Designing a minibinder against an archaeal nicotinamide-nucleotide adenylyltransferase

The target is nicotinamide-nucleotide adenylyltransferase from Sulfurisphaera tokodaii, an enzyme of NAD biosynthesis. Its binding site here spans helices, loops and a short stretch of strand, and mixes charged residues with hydrophobic ones.

Target sequence: MRAVFPGRFQPFHLGHLAVIEWLLSKYDELIIVVGSGKDSHTIYNPFTAGERILMIKKGLKEFNVDFTRVIFFPIMDSFTSGLWIRNLELYSPKFDVVVSGNPLVISDAREAGYIVDLPPMFNREMYNATKIRKLMLENNESWSELVPKSVYSFIKEIKGDERLRDIARNDY

Starting binder, 83 residues: MEFTSAKAYYDYIIKFVKKLLEKYKKKVDSGEMSLDDAREEFEDEYMDEVTQFTYVGIDENELLDTMEIARSEIKKLYKKALG

Predicted structure:
Amino acid sequence: MRAVFPGRFQPFHLGHLAVIEWLLSKYDELIIVVGSGKDSHTIYNPFTAGERILMIKKGLKEFNVDFTRVIFFPIMDSFTSGLWIRNLELYSPKFDVVVSGNPLVISDAREAGYIVDLPPMFNREMYNATKIRKLMLENNESWSELVPKSVYSFIKEIKGDERLRDIARNDY
Amino acid sequence: MEFTSAKAYYDYIIKFVKKLLEKYKKKVDSGEMSLDDAREEFEDEYMDEVTQFTYVGIDENELLDTMEIARSEIKKLYKKALG
């Protein structure tokens, strides 16, 4: 069975990693769908789709996840559009299940006739991308504890936390 | 935000979306913001809000059904305000 795991991954974090490990214990293959793929360099979406895919790959490599079981698929649509799942169907391999805790994703997937599987909430208050972006804006390095070490290193290499702070000052 | 009933989720998200749409529609009507910018910012703010939700002690089928009903109503509200 093949499952779809949609998200923005802005950025990829340890909560996402925990869900992916759980999914690979349950499903044969994953399609990791990166939504809002055309959006980058904004307050809500600071990283490009390619940068987000690299973060996920680096984190999965760090934790020895078998890449032959994972497909990365960026989509241009926002998950708010209502069009994202039909556009995914046009280009993705066939999939059986949509896995998400996001009510917009859940409702659109059910409306399209897919089975939805709810992932465990791995410390949701600690691990969420909105909190991580807020810490980056505050120049508070404690966000380093919320992402894989390889993802932290990558974000520092591209100066991604500085990018977000520059955007907030309207310098970008 | 933690929800302990499907009704609490529904009431919250509808109220939140109505307030958010009113905010951006006023900015469009006044000329402060373009329609396209208002759509993008509404969608970003809405997405950020819903990804912070947790659900405790709610029947799964009831929650999922309620999410579908809320989503359908929100699509109608969006179309009227910013569509």

Every structure below, and every gain, loss or tie, is computed rather than measured.

At the start, the binder's second helix lies against the target's R8, Y44, F79 and R133, while its third helix runs along target residues P103 to E111 and reaches L118. Each design is compared with the baseline, meaning the best design so far, and its changes are dropped unless it becomes the new baseline.

The first design makes T51S and D65Q, and is predicted to leave binding about unchanged. In the second helix, serine loses the backbone hydrogen bond that T51 makes to the target's R124. In the third, glutamine gives up D65's salt bridge to the target's R110. Neither link seems essential, perhaps in the latter case because the binder's E68 also pairs with that arginine.

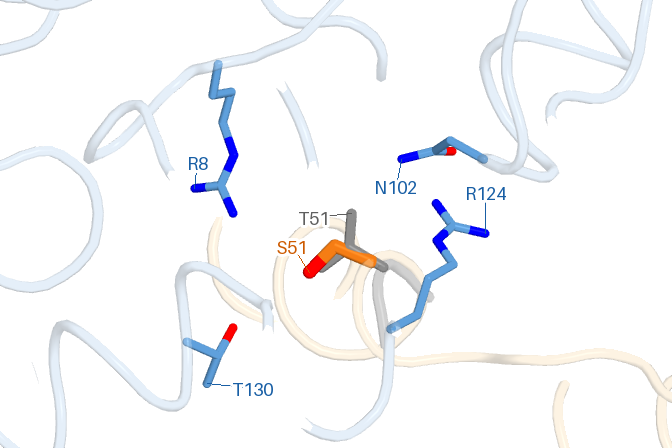
T51S near the target's R8, N102, R124 and T130, with the old side chain gray, the new one orange and target residues blue. These views use one predicted model apiece and draw its polar contacts as dashes; the description keeps to bonds found in a majority of the models.

With E40D and K75F, predicted affinity falls sharply. The variant cannot be placed reliably on the target, so its contacts are unknown. E40, in the second helix, has no stable partner in the baseline, whereas K75, in the third, forms a salt bridge with the target's E111. Phenylalanine cannot make that pairing, which makes it the likelier culprit, though the changes are not separated.

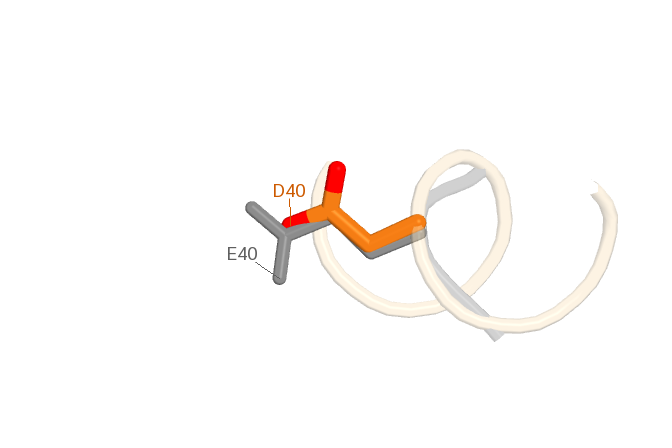
E40D, with the variant laid onto the baseline pose and no target residue near enough to draw.

In the D48E and F53Q variant, the modelled interaction is greatly weakened, and its binding position is also uncertain. In the baseline, D48 of the second helix pairs with the target's R8 and R133 and rests against its Y44, while F53, on a strand, only grazes the target. Glutamate keeps the charge but adds a carbon, which may spoil the fit between the arginines. Losing the phenylalanine could also matter.

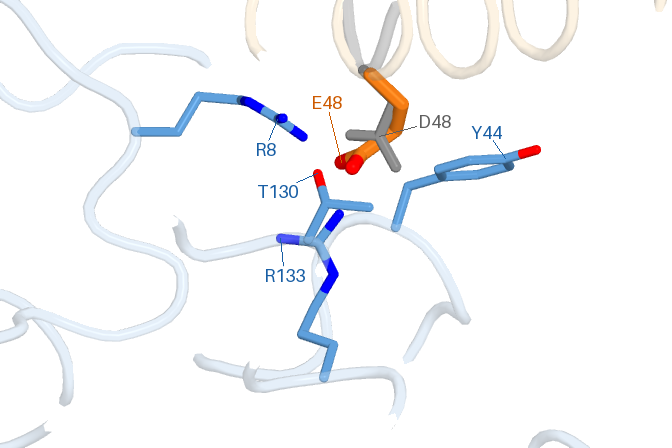
D48E laid onto the baseline pose, with the target's R8, Y44, T130 and R133.

T51E alone is predicted to make a better binder. Glutamate keeps the backbone hydrogen bond to the target's R124 and adds a salt bridge to its R8, which the short, neutral threonine cannot offer. Nearby, the binder's M47, F53 and Y55 pick up contacts with the target's L104, P103 and G101, respectively. The benefit probably comes from both the charge pairing and the closer fit. This becomes the baseline.

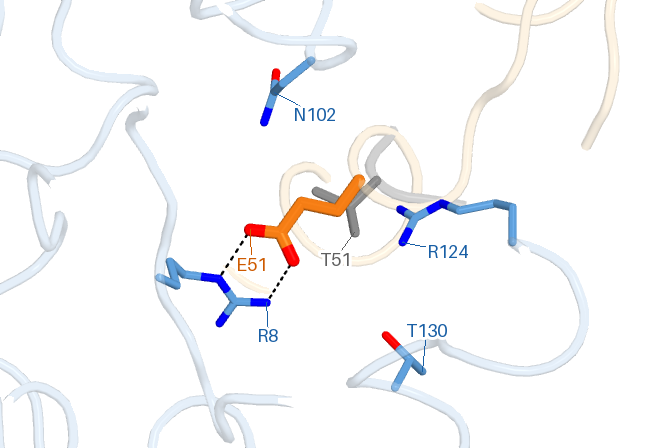
T51E with the target's R8, N102, R124 and T130.

Combining V50T and R71E gives a predicted loss of affinity. V50, in the second helix, covers the target's hydrophobic P103 and L104. Threonine keeps the proline contact and hydrogen-bonds to the target's N102, but lets go of the leucine. In the third helix, glutamate still lies against the target's L104 and S107, yet replaces R71's salt bridge to D108 with a like charge. Poorer hydrophobic cover or an acid near an acid could each explain the loss.

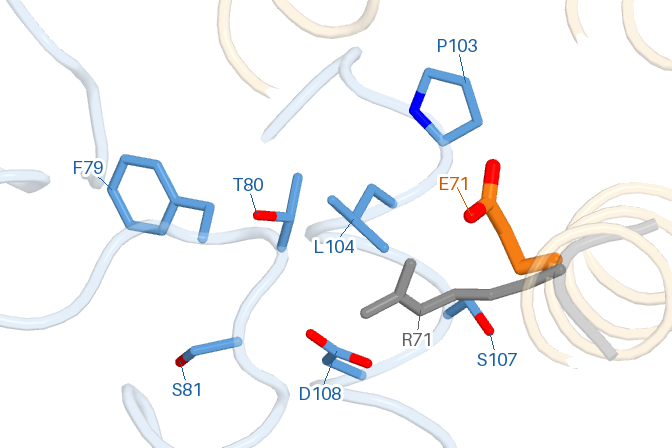
R71E among target residues including P103, L104, S107 and D108.

With Q52L and Y55E, the computed interaction is weakened. The binder shifts, and position 52 moves from the target's N128 to its G15 and M121. The strand residue Y55 lies against the target's G101 and hydrogen-bonds to its backbone, while glutamate finds no lasting partner. The binder's M47 and V50 also lose contact with the target's L104 and P103, and new polar contacts apparently fail to compensate.

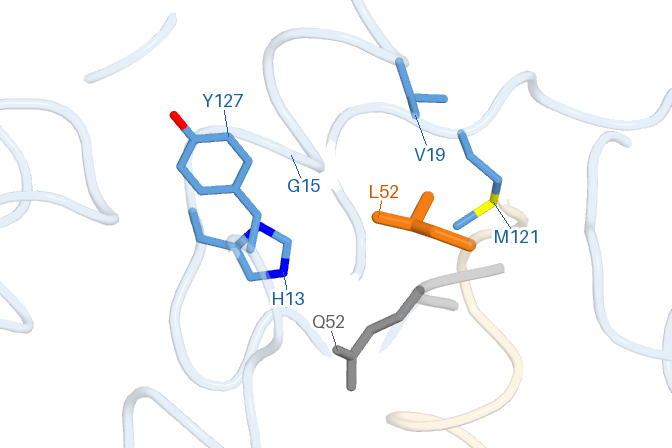
Q52L with the old binder laid onto the new pose, near the target's H13, G15, V19, M121 and Y127.

E73K is predicted to leave the binder about as good as the baseline. Neither side chain at this third-helix position holds on to the target, which is probably why the charge reversal is tolerated. The binder's E68 loses some packing against the target's S107 and R110 without evident cost.

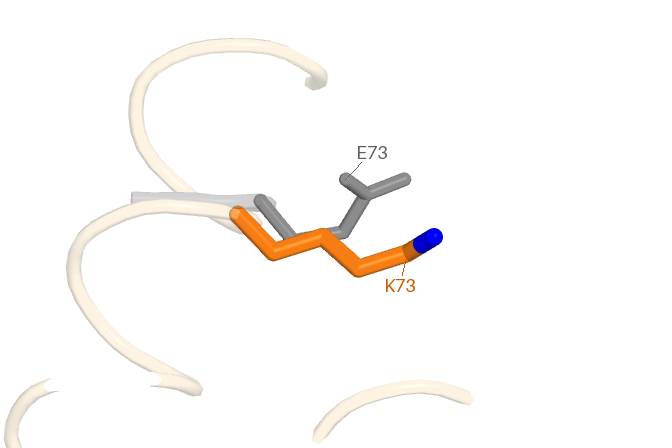
E73K, with no target residue close enough to draw.

Pairing Q52L with E68T lowers predicted affinity. This time leucine stays against the target's N128, as glutamine does. In the third helix, threonine reduces E68's salt bridge with the target's R110 to a hydrogen bond and no longer packs against R110 or S107. Losing that charge pair is a plausible cause, but Q52L appears in both this and an earlier weaker design, so it may share the blame.

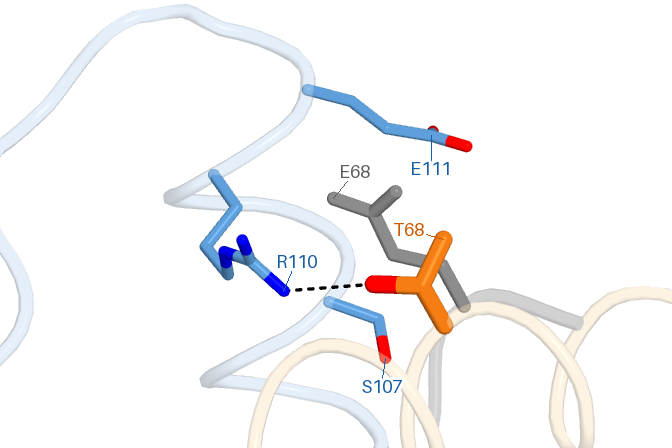
E68T with the target's S107, R110 and E111.

In the V50Y variant, the modelled interaction is weakened. Tyrosine touches the same target residues as valine, P103 and L104, but the binder's F53 comes off P103 and its E60 ends up near the like-charged D117 of the target. The larger ring may disturb how the neighbors sit. Together with the threonine result, this suggests that position 50 suits a compact hydrophobic side chain.

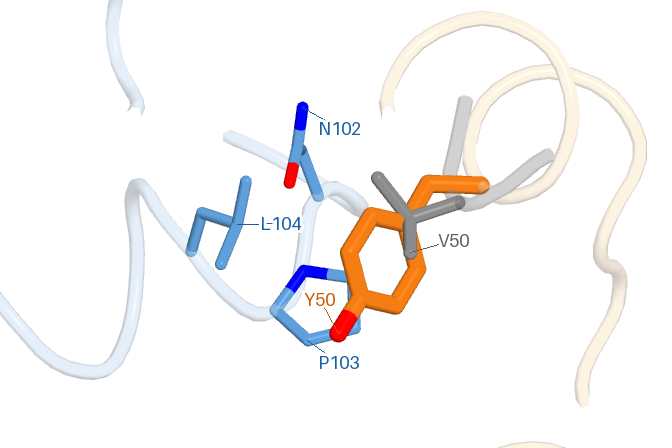
V50Y with the target's N102, P103 and L104.

D44S with R71G is predicted to make a far better binder. In the second helix, D44 sits close to the target's D39, an unfavorable meeting of acids. Serine removes that, keeps the contacts with the target's Y44 and N45, and gains a backbone hydrogen bond to its R8. In the third helix, glycine gives up R71's salt bridge to the target's D108 and only brushes the surface.

The binder settles into a new position, with its I13 replacing Y9 on the target's P103, and its E40 and E41 reaching the target's D39 and Y44. Relief of repulsion and removal of a bulky side chain could both allow this, so neither change gets sole credit. The arginine's salt bridge is evidently dispensable in this combination. This is the new baseline, and it still carries T51E.

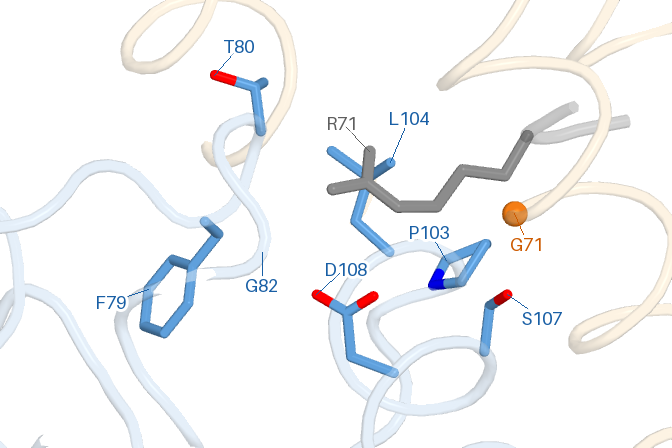
R71G among target residues including F79, T80, P103, L104, S107 and D108.

D48S with E60Q brings a predicted drop in affinity. Serine rests against the target's T130 but abandons D48's salt bridges to R8 and R133, and the binder's M47 and V50 lose the target's F79 and P103. In the third helix, glutamine keeps E60's contact with the target's L118 and removes a like charge beside D117. That looks harmless, so the missing aspartate is the more likely cause.

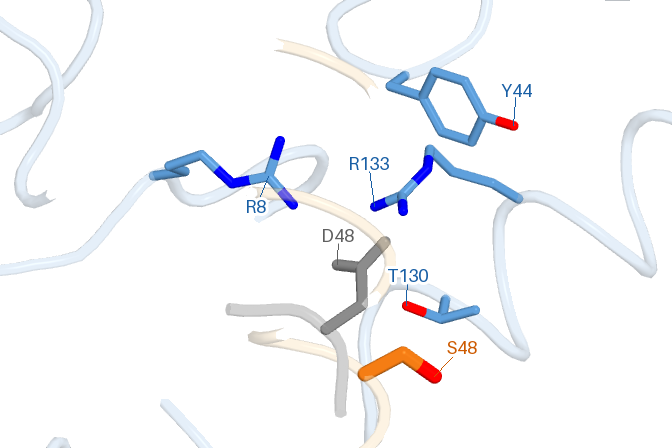
D48S with the target's R8, Y44, T130 and R133.

With S72Y and I74W, both in the third helix, the computed interaction is weakened. Tyrosine leans on the target's S107, which serine hardly reaches, and tryptophan adds the target's T80 to isoleucine's contact with L104. However, the binder's I13 leaves the target's P103, and its Y46 loses packing against N102 and L104. The large rings seem to win local contact at the expense of the fit elsewhere.

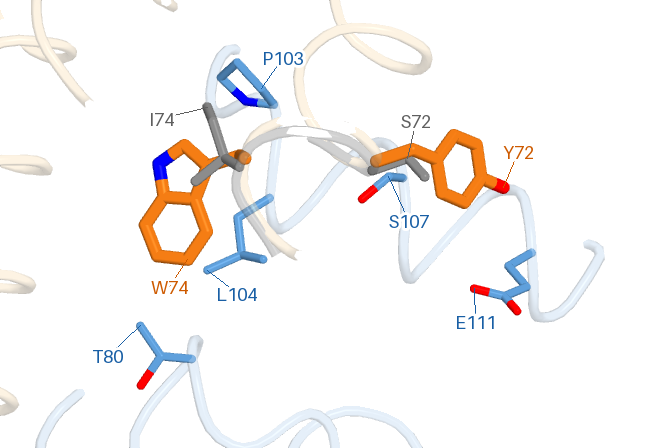
I74W and S72Y with the target's T80, P103, L104, S107 and E111.

M47L with E60K is predicted to leave binding essentially unchanged. In the second helix, leucine keeps methionine's contact with the target's R8 but misses F79. Lysine turns the repulsion with the target's D117 into a salt bridge and still touches L118, though it also comes near the target's positive K26. These gains and losses may simply cancel.

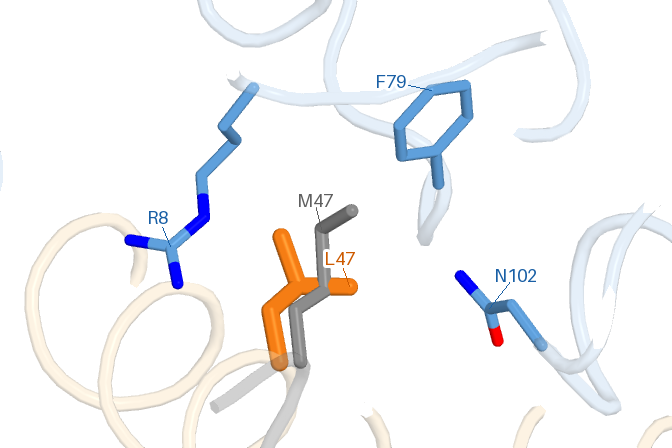
M47L with the target's R8, F79 and N102.

For E51Y and F53M, predicted affinity is on par with the baseline. Since the binder's shift, E51 hydrogen-bonds to the target's H13 instead of pairing with R8. Tyrosine trades that for a backbone hydrogen bond to the target's R124, and methionine makes one too, where F53 only skims the target's M121. The glutamate that helps in the earlier arrangement thus appears replaceable here, at least alongside F53M.

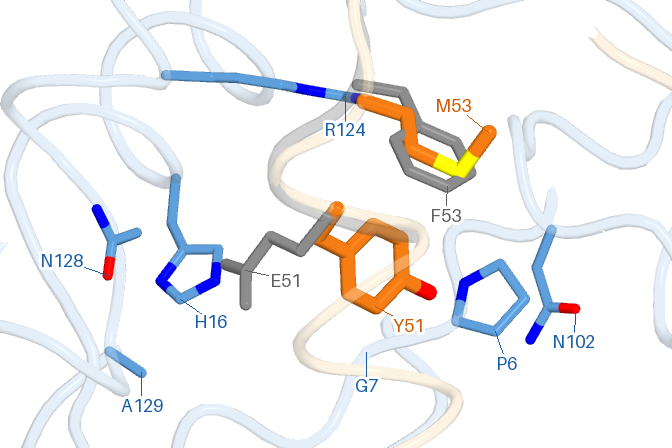
E51Y and F53M near target residues including H16, N102, R124, N128 and A129.

In the E40V variant, the modelled interaction is preserved. E40 now lies against the target's D39, like charge to like charge, and valine hardly touches D39 or N45. Removing the repulsion also removes the packing, which may be why nothing is gained.

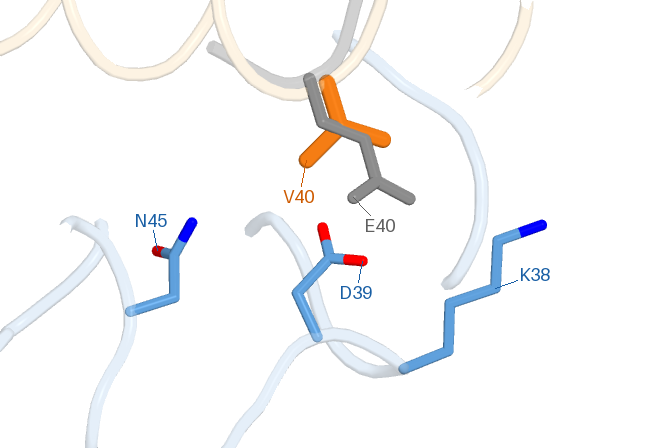
E40V with the target's K38, D39 and N45.

E40K with T54S is predicted to make a binder much like the baseline. Lysine could in principle pair with the target's D39, but it makes only glancing contact. On the strand, serine sits against the target's M121, which threonine scarcely meets. Both positions seem peripheral in this arrangement.

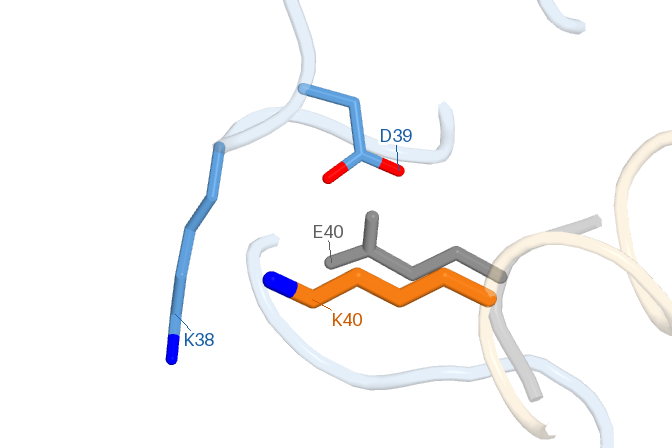
E40K with the target's K38 and D39.

The best design overall carries D44S, T51E and R71G. It is predicted to bind far better than the starting binder, and its interface is modelled with confidence.

Final sequence: MEFTSAKAYYDYIIKFVKKLLEKYKKKVDSGEMSLDDAREEFESEYMDEVEQFTYVGIDENELLDTMEIAGSEIKKLYKKALG

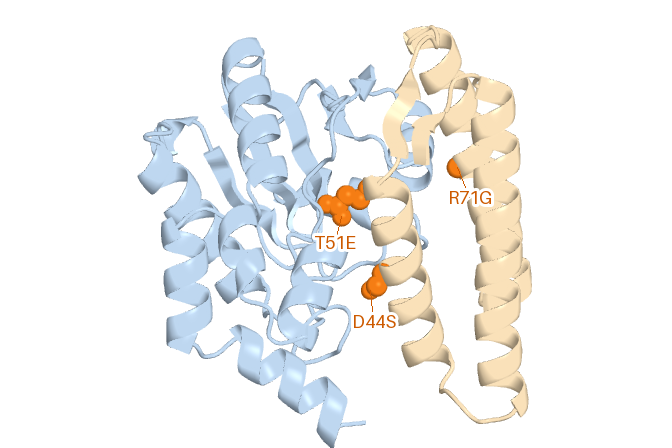
The final complex, with the target pale blue, the binder pale orange and the side chains that differ from the start as orange spheres.

For this target, the predictions favor an aspartate at binder position 48, facing the target's R8 and R133, and a compact hydrophobic residue at 50, on its P103. They favor a small neutral residue at 44 together with glycine at 71, a combination tested only as a pair. Glutamate at 51 helps before the binder shifts but looks less critical afterward. The best model also has the binder's E68 paired with the target's R110 and its K75 with D108 and E111. Hydrophobic contact comes from the binder's M47 on the target's F79, I74 on L104, and L63, L64 and M67 around L118.

The predictions argue against a large ring at binder position 50. On the less certain evidence of paired changes, they also disfavor lengthening or neutralizing D48, removing the charges at 68 and 75, placing leucine at 52 or an acid at 55 or 71, and adding bulky aromatics at 72 and 74 together. Position 73 tolerates a charge reversal, as do 40 and 60 in the final arrangement, but none of these brings a predicted gain.